# Binding an acidic loop and its neighbouring helices

A surface that mixes carboxylates with hydrophobic side chains asks two things of a binder. Burying the nonpolar groups is favourable, but taking water away from the nearby acids is costly unless they find new partners. The target here, an HPt domain-containing protein from Cyanophyceae, posed this problem across an acidic loop and the helices around it.

Target sequence: MSSNIPINLEYLNQISDGDEEFELELLNLFIEDAKQHLAVAEAAIKTQDFKTLEREAHHIKGSSGNVGAQTMQTVAYALEQQSLKQSLEEVPEKIESLKSYLQEIEVFVANR

Starting antibody Fv: VH: QVQLVQSGAELKKPGSSVKVSCKASGYNFAEKRMNWVKQAPGQGLEWIGRIFPKYVIIHYNQDFKDKATLTVDKSTNTAYMELSSLRSEDTAVYYCARSFRHSLGDWGQGTLVTVSS VL: DIQMTQSPSTLSASVGDRVTITCKASENRNDRLSWYQQKPGKAPKLLIYGASNLHTGVPSRFSGSGSGTDFTLTISSLQPDDFATYYCGQKYNHPITFGQGTKVEVK

Structure prediction before any mutation:
Amino acid sequence: MSSNIPINLEYLNQISDGDEEFELELLNLFIEDAKQHLAVAEAAIKTQDFKTLEREAHHIKGSSGNVGAQTMQTVAYALEQQSLKQSLEEVPEKIESLKSYLQEIEVFVANR
Amino acid sequence: QVQLVQSGAELKKPGSSVKVSCKASGYNFAEKRMNWVKQAPGQGLEWIGRIFPKYVIIHYNQDFKDKATLTVDKSTNTAYMELSSLRSEDTAVYYCARSFRHSLGDWGQGTLVTVSS
Amino acid sequence: DIQMTQSPSTLSASVGDRVTITCKASENRNDRLSWYQQKPGKAPKLLIYGASNLHTGVPSRFSGSGSGTDFTLTISSLQPDDFATYYCGQKYNHPITFGQGTKVEVK
Repeated sequence: MSSNIPINLEYLNQISDGDEEFELELLNLFIEDAKQHLAVAEAAIKTQDFKTLEREAHHIKGSSGNVGAQTMQTVAYALEQQSLKQSLEEVPEKIESLKSYLQEIEVFVANR
Repeated sequence: QVQLVQSGAELKKPGSSVKVSCKASGYNFAEKRMNWVKQAPGQGLEWIGRIFPKYVIIHYNQDFKDKATLTVDKSTNTAYMELSSLRSEDTAVYYCARSFRHSLGDWGQGTLVTVSS
Repeated sequence: DIQMTQSPSTLSASVGDRVTITCKASENRNDRLSWYQQKPGKAPKLLIYGASNLHTGVPSRFSGSGSGTDFTLTISSLQPDDFATYYCGQKYNHPITFGQGTKVEVK
């Protein structure tokens, strides 16, 4: 069965010049960065800090795009838009989705 | 057309330092890794290290980690390699080379660094 | 460190000859092997990447083969432009290492 991870592997291959070791390095850097920003975003929910939530969502959106994580980029964009509206509607679910996608990427990297 | 144009030859005294430049054109400089390679007179090729300009990710050959320092200036599309505490063994032609897959695809013309007392 | 043993060190050949150069790695490299050509006073030029893929602009008389530890560069019919020094290089893990070179010279 083929893995269906939330990464555009063709895009990642293009930016890495087909160097698989470098691809994994980029993904590991993204994973570490995304974990930190997700934690800040999650804490911002508890205090209804929409400005922080927007900033963290914007960052995750950008870094997701940099490695071809298109599904995460889409969810982060939606999270950014909810933050701009000062609405928590589906925000916890979006954060859990991002965590789940990130875990899938971690498993993919571990099995390479 | 990808071009890598290196700075001119250098004549240096032992104990000094030198900074070799590699100006890139014809591609997105920030998005491709740049390598540096040493070729001493009559010798083969020895990889010094590599830098990814976008995130400033640097890898050194262990033999050069205390000799070479790699930097970039993204505003001028230029990679730099500085060699410190020069000795006669550092006399060589130094190349910059852009990564291509698991290989070194495009090469600069080389910079001769001569270290003599 | 991965040692790349290139042979022969020097090869005398005539125009039209089939030329074979070998490169042996101290450990498995899969297909992470490249071949470079260098002429006196000039930078190396990539010929073959991924053991067998011809780089853009390289004449079809050049070919590469092998995987794992044993790799071969072949020139099917040597031309005057092919007298040069050839290097294999590997990038499977750091550091990148090269063979010592094979000089192909006029017989």

All the structures and binding outcomes here were computed, and none was measured. Numbering runs sequentially along each chain and follows no antibody scheme. Binder residues are labelled heavy or light, and all others belong to the target.

In the starting model, heavy Arg33 and light Lys91 formed salt bridges with target Asp19, while heavy Lys32 paired with target Asp17 and light Arg32 with target Glu20. CDR-H2 lay against the target's helical residues Phe22, Glu25, Leu26, Leu29 and Asn66. In each round, a script mutated the best design so far, called the incumbent.

## 1. Heavy R33V + light N93H

I'd call heavy R33V + light N93H a loser for predicted binding, by a large margin. Heavy Arg33, in CDR-H1, had paired with target Asp19 and rested against Phe22, whereas light Asn93, in CDR-L3, had only grazed Glu21. The variant could not be placed reliably on the target. Valine has neither arginine's charge nor its reach, making the heavy mutation the likelier cause, although it was not tested alone.

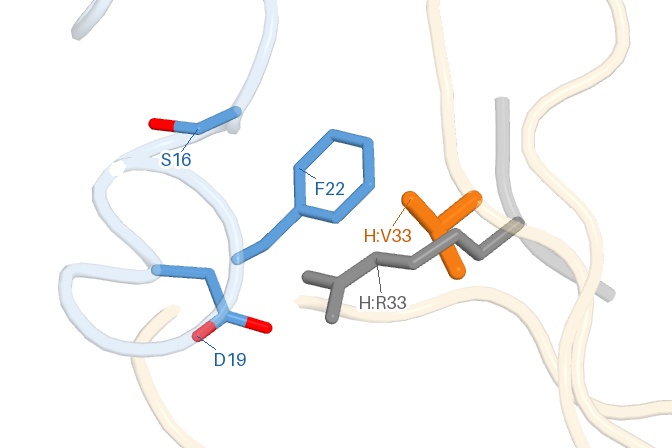
Heavy R33V is shown with the old side chain in gray, the new one in orange, and target Ser16, Asp19 and Phe22 in blue. Each close-up shows one of several predicted models, with close polar atoms joined by dashes; the text follows the consensus of the predictions, so the two can differ.

## 2. Heavy H59K

Due to heavy H59K, the modelled interaction was reinforced, and this variant became the incumbent. Heavy His59, in CDR-H2, had hydrogen-bonded to target Glu25, which the lysine hardly touched. Instead, heavy Arg50 gained a salt bridge to Glu25 and packing against Phe22. Heavy Tyr55 left target Leu26 and gained a hydrogen bond to the backbone of Asn66. The benefit may therefore have been indirect, with a neighbour giving the acid a charged partner.

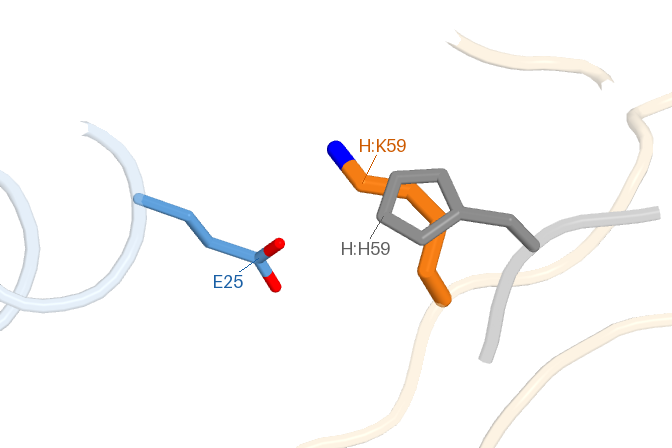
Heavy H59K is shown beside target Glu25.

## 3. Heavy K59W + light R32F

The thing to know about heavy K59W + light R32F is that it greatly weakened the predicted interaction. Heavy Lys59 had sat near target Glu25, and light Arg32, in CDR-L1, had formed a salt bridge with Glu20. No dependable pose emerged. Exchanging cations for bulky neutral rings plausibly suited these acids poorly, but the blame could not be divided.

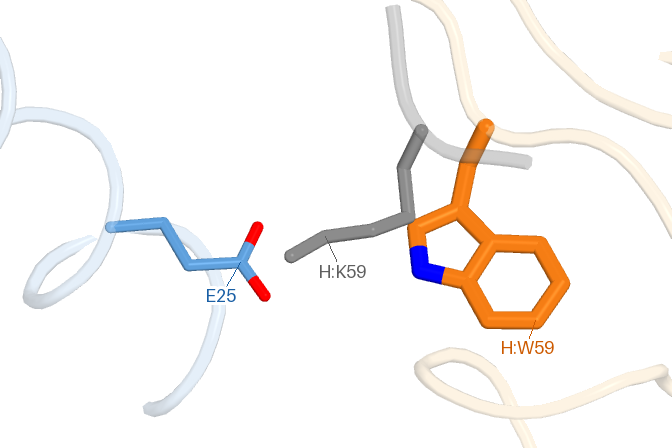
Heavy K59W is shown beside target Glu25.

## 4. Light Y92R

For the light Y92R variant, expected binding was on par with the incumbent's, and the mutation was not kept. Tyrosine and arginine alike merely brushed target Glu21 from this CDR-L3 position. The added charge formed no salt bridge, a reminder that an exposed cation near an acid need not pair with it.

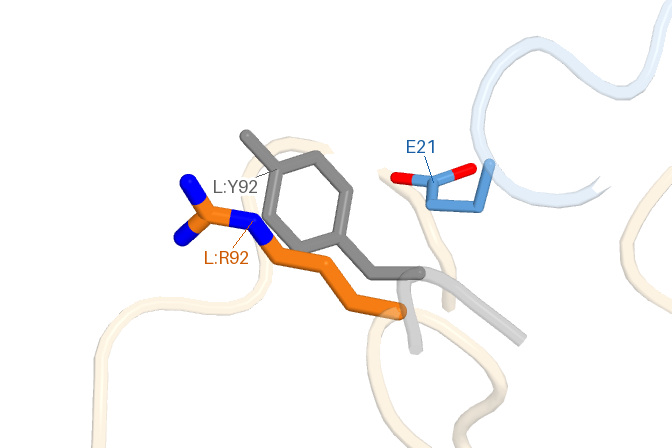
Light Y92R is shown beside target Glu21.

## 5. Heavy F52L

A note on heavy F52L: it sharply weakened predicted affinity. This CDR-H2 residue packed against target Phe22 both before and after, so the contacts alone did not explain the loss. Perhaps a broad, flat ring fitted the target's phenylalanine in a way that branched leucine could not. Keeping a residue hydrophobic does not preserve its shape.

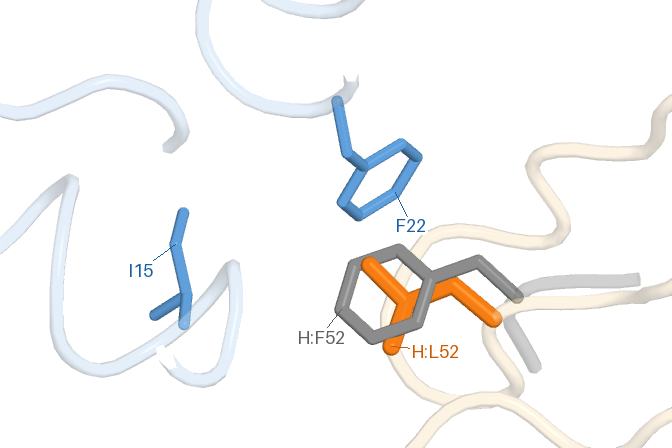
Heavy F52L is shown with target Ile15 and Phe22.

## 6. Heavy R50P + light R32M

I'd call heavy R50P + light R32M a severe loss for computed binding. Heavy Arg50, in CDR-H2, had paired with target Glu25 and leaned on Phe22, while light Arg32 had paired with Glu20. The variant's placement was uncertain, but neither replacement could make a salt bridge. Proline also lacks a backbone NH and may have distorted its strand.

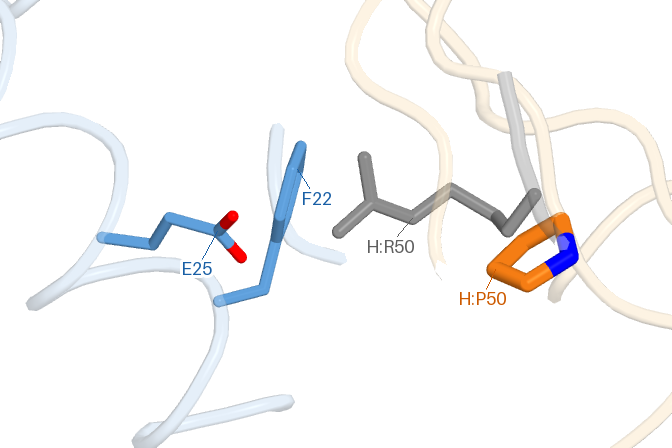
Heavy R50P is shown with target Phe22 and Glu25.

## 7. Heavy R50W + heavy H102T

Due to heavy R50W + heavy H102T, the predicted interaction was undermined. Heavy Trp50 still lay against target Phe22 but could not keep the salt bridge to Glu25. In CDR-H3, heavy Thr102 traded histidine's packing on Asp19 for contact with Gly18 and a backbone-to-backbone hydrogen bond with Asp17.

Heavy Phe52 and heavy Tyr55 both reached target Leu26, while light Arg32 lost its bridge to Glu20. The new contacts apparently did not repay the lost charge pairing.

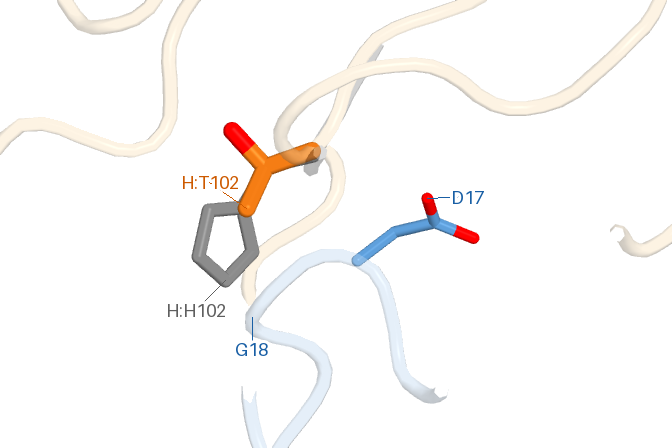
Heavy H102T is shown with target Asp17 and Gly18, with the old binder laid onto the new pose.

## 8. Heavy H102L

The thing to know about heavy H102L is that it left the modelled interaction about as strong as before. Leucine rested on target Asp19 as histidine had, suggesting that the imidazole was dispensable. Heavy Phe52 gained packing with Leu26, and heavy Tyr55 with Leu26 and Leu29, but heavy Lys32 lost its salt bridge to Asp17. These shifts may have cancelled out, and the incumbent stayed.

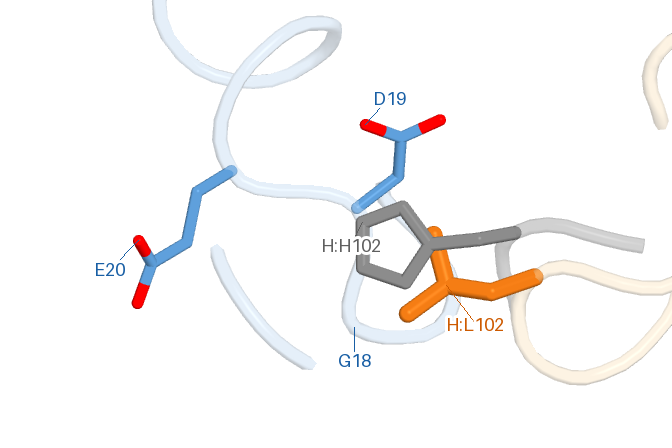
Heavy H102L is shown with target Gly18, Asp19 and Glu20.

## 9. Light N93R

For the light N93R variant, expected binding was weaker than the incumbent's. Light Asn93 had made no consistent contact in the incumbent, and arginine only skimmed target Glu21. These contacts left the decline unexplained. As in round 4, extra positive charge at the rim brought no predicted benefit.

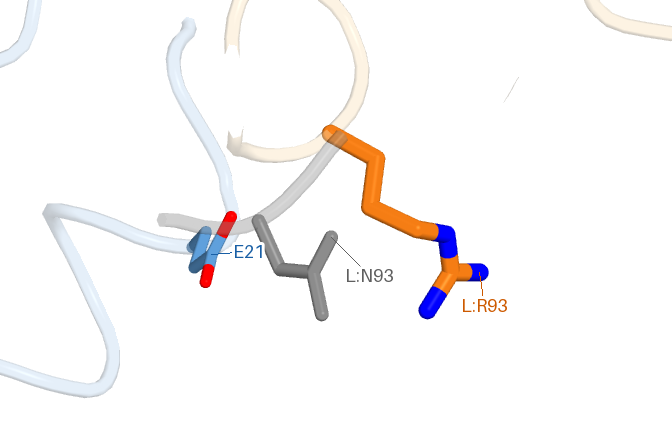
Light N93R is shown beside target Glu21.

## 10. Heavy F52S + light K91E

A note on heavy F52S + light K91E: it greatly reduced computed affinity. Light Lys91, in CDR-L3, had formed a salt bridge with target Asp19, and glutamate put a like charge beside that acid. Heavy Arg50 picked up a bridge to Asp19, but heavy Arg33 and heavy His102 lost their packing there, and heavy Arg101 lost its backbone hydrogen bond to Asp17.

Repulsion probably unsettled the grip on the loop. However, heavy Ser52, though still touching target Phe22, lacked the ring whose removal had been costly in round 5, so both mutations were suspects.

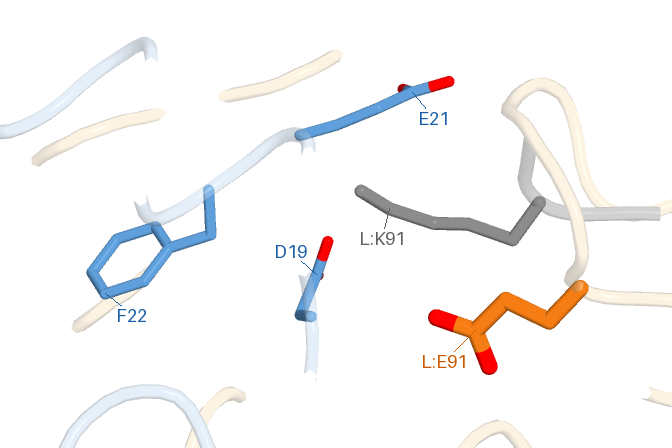
Light K91E is shown with target Asp19, Glu21 and Phe22.

## 11. Heavy K32P

I'd call heavy K32P a major setback for predicted binding. The CDR-H1 lysine had formed a salt bridge with target Asp17, whereas proline made no lasting contact. Heavy Phe52 gained packing against Leu26 without rescuing the design. The lost charge, proline's constraint on the backbone, or both could have been responsible.

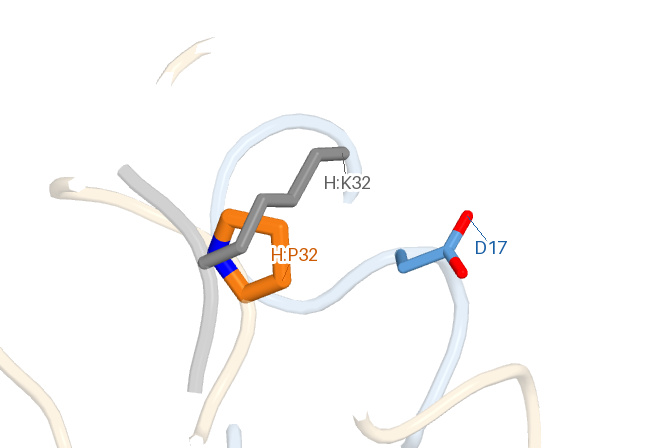
Heavy K32P is shown beside target Asp17.

## 12. Heavy F52R + heavy Y55N

Due to heavy F52R + heavy Y55N, the computed interaction was badly undermined. Heavy Phe52 had lain against target Phe22, and heavy Tyr55 had contacted Asn66 and hydrogen-bonded to its backbone. The variant gave no trustworthy pose. Putting a charge against hydrophobic surface was a plausible cause, although the smaller asparagine may also have contributed.

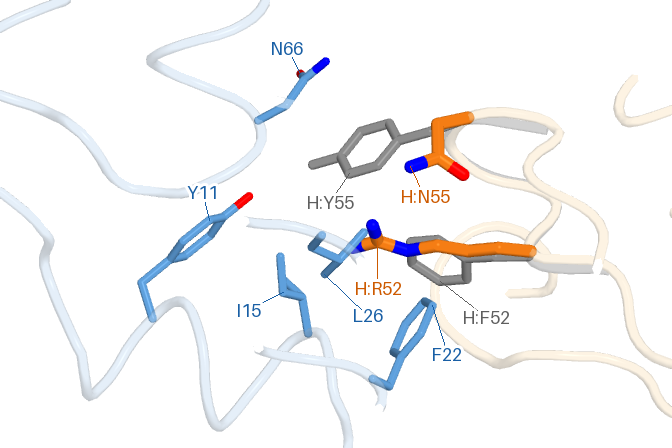
Heavy F52R + heavy Y55N is shown with target Tyr11, Ile15, Phe22, Leu26 and Asn66, with the variant laid onto the earlier design's pose.

## 13. Light H94Y

The thing to know about light H94Y is that it made the predicted interaction far weaker. Light His94, in CDR-L3, had made only glancing contact with target Glu25, while tyrosine packed against Glu21. Closer contact offered no obvious reason for such a loss. One possibility is that the larger ring screened a carboxylate from water without balancing its charge.

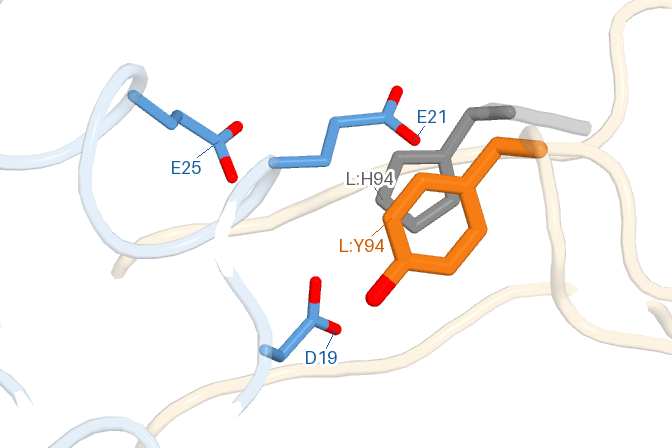
Light H94Y is shown with target Asp19, Glu21 and Glu25.

## 14. Heavy K54L + heavy Y55I

For the heavy K54L + heavy Y55I variant, expected binding was stronger than the incumbent's, and both CDR-H2 mutations were carried forward. Heavy Lys54 had scarcely reached target Tyr11 and Ile15, whereas leucine settled against Ile15. Heavy Ile55 kept the packing on Asn66 while giving up tyrosine's hydrogen bond.

Heavy Phe52 also gained contact with target Leu26, and light Tyr92 with Glu21. A better nonpolar fit along the helices probably outweighed the lost bond, though neither mutation could be credited alone.

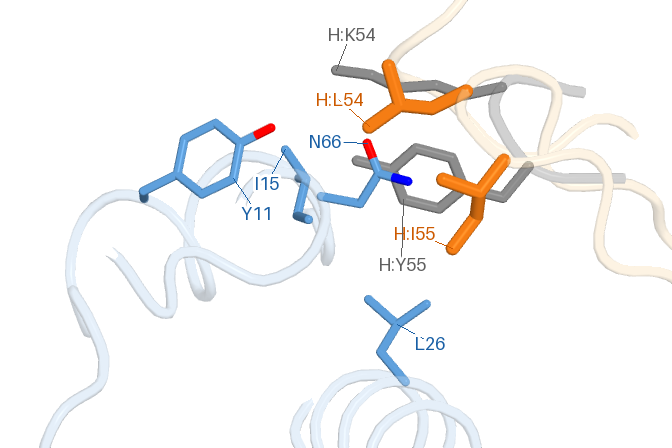
Heavy K54L + heavy Y55I is shown with target Tyr11, Ile15, Leu26 and Asn66.

## 15. Heavy F52I + light R32Y

A note on heavy F52I + light R32Y: it lowered modelled affinity steeply. In the new incumbent, heavy Phe52 spanned target Ile15, Phe22 and Leu26, but isoleucine retained only Phe22. Light Arg32 had bridged to Glu20 and Glu21, whereas tyrosine simply rested on Glu21. Heavy His102 also lost its hydrogen bonds to those glutamates. Both hydrophobic packing and polar pairing suffered, and either could have driven the result.

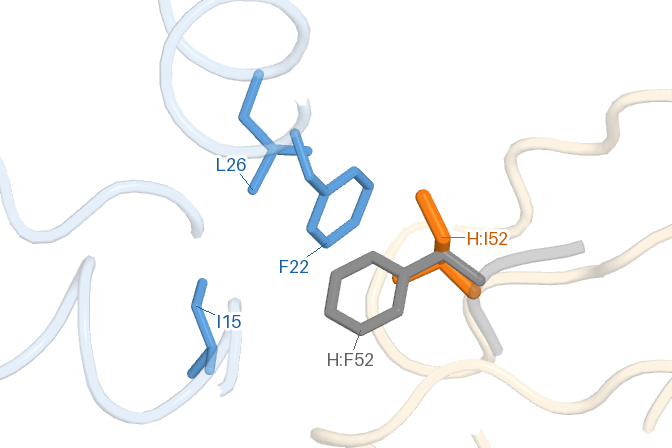
Heavy F52I is shown with target Ile15, Phe22 and Leu26.

## 16. Heavy F52T

I'd call heavy F52T a loser for predicted binding, and by a wide margin. The ring that had covered target Ile15, Phe22 and Leu26 gave way to a small polar side chain, and no reliable complex was obtained. Together with round 5, this single mutation suggested that the patch needed phenylalanine's size and flat shape.

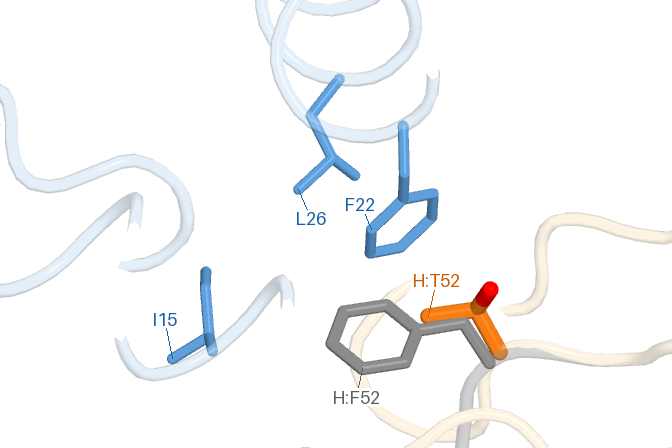
Heavy F52T is shown with target Ile15, Phe22 and Leu26.

## 17. Heavy I57M + light Y92I

Due to heavy I57M + light Y92I, the predicted interaction was reinforced, and both mutations were kept. Heavy Ile57, in CDR-H2, had packed only against target Leu29, while methionine also reached Phe22, Glu25 and Leu26. Light Ile92 lay against Glu21 as tyrosine had. The contacts pointed to methionine's longer, flexible chain fitting along the helix, but its contribution was not isolated.

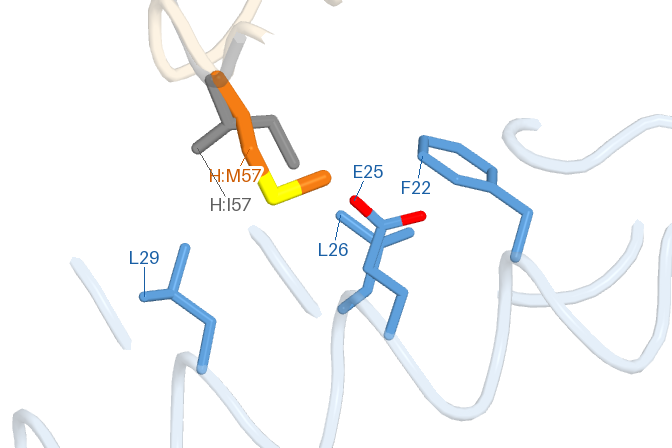
Heavy I57M is shown with target Phe22, Glu25, Leu26 and Leu29.

## The resulting design and what the target wants

The overall best design came from round 17 and carried heavy K54L + Y55I + I57M + H59K together with light Y92I. Its predicted binding was far better than the starting design's, and its interface was modelled with confidence.

Final sequence: VH: QVQLVQSGAELKKPGSSVKVSCKASGYNFAEKRMNWVKQAPGQGLEWIGRIFPLIVMIKYNQDFKDKATLTVDKSTNTAYMELSSLRSEDTAVYYCARSFRHSLGDWGQGTLVTVSS VL: DIQMTQSPSTLSASVGDRVTITCKASENRNDRLSWYQQKPGKAPKLLIYGASNLHTGVPSRFSGSGSGTDFTLTISSLQPDDFATYYCGQKINHPITFGQGTKVEVK

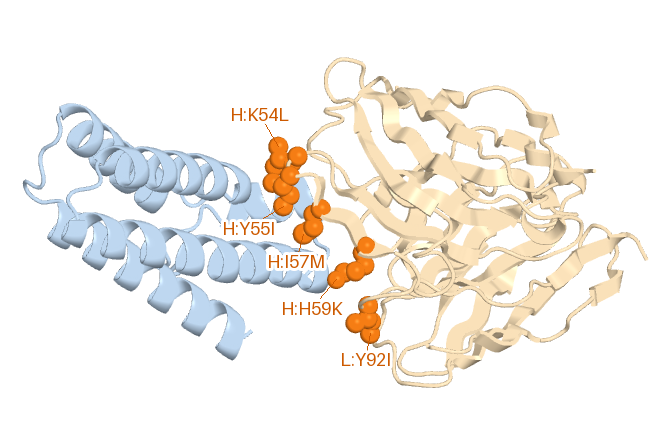
The whole final complex is shown with the target in pale blue, the binder in pale orange, and the side chains that differ from the start as orange spheres.

The predictions favoured cations placed to pair directly with the target's acids: heavy Lys32 with Asp17, heavy Arg33 and light Lys91 with Asp19, light Arg32 with Glu20 and Glu21, and heavy Arg50 with Glu25. Every variant that replaced one of these fared worse, although only heavy Lys32 was changed alone.

Against the target's Ile15, Phe22, Leu26 and Leu29, they favoured a nonpolar CDR-H2 centred on heavy Phe52, for which even leucine was a poor substitute. Around that ring, the preferred design had aliphatic side chains at heavy 54 and 55, both finally resting on target Asn66, and methionine at heavy 57. Lysine was preferred to histidine at heavy 59, while heavy 102 and light 92 tolerated some variation.

The predictions argued against giving up the ring at heavy 52, putting proline in place of a salt-bridging residue, facing target Asp19 with an acid, or introducing arginine at light 93 or tyrosine at light 94. They favoured close nonpolar packing on the helices, with positive charge where a target carboxylate could reach it.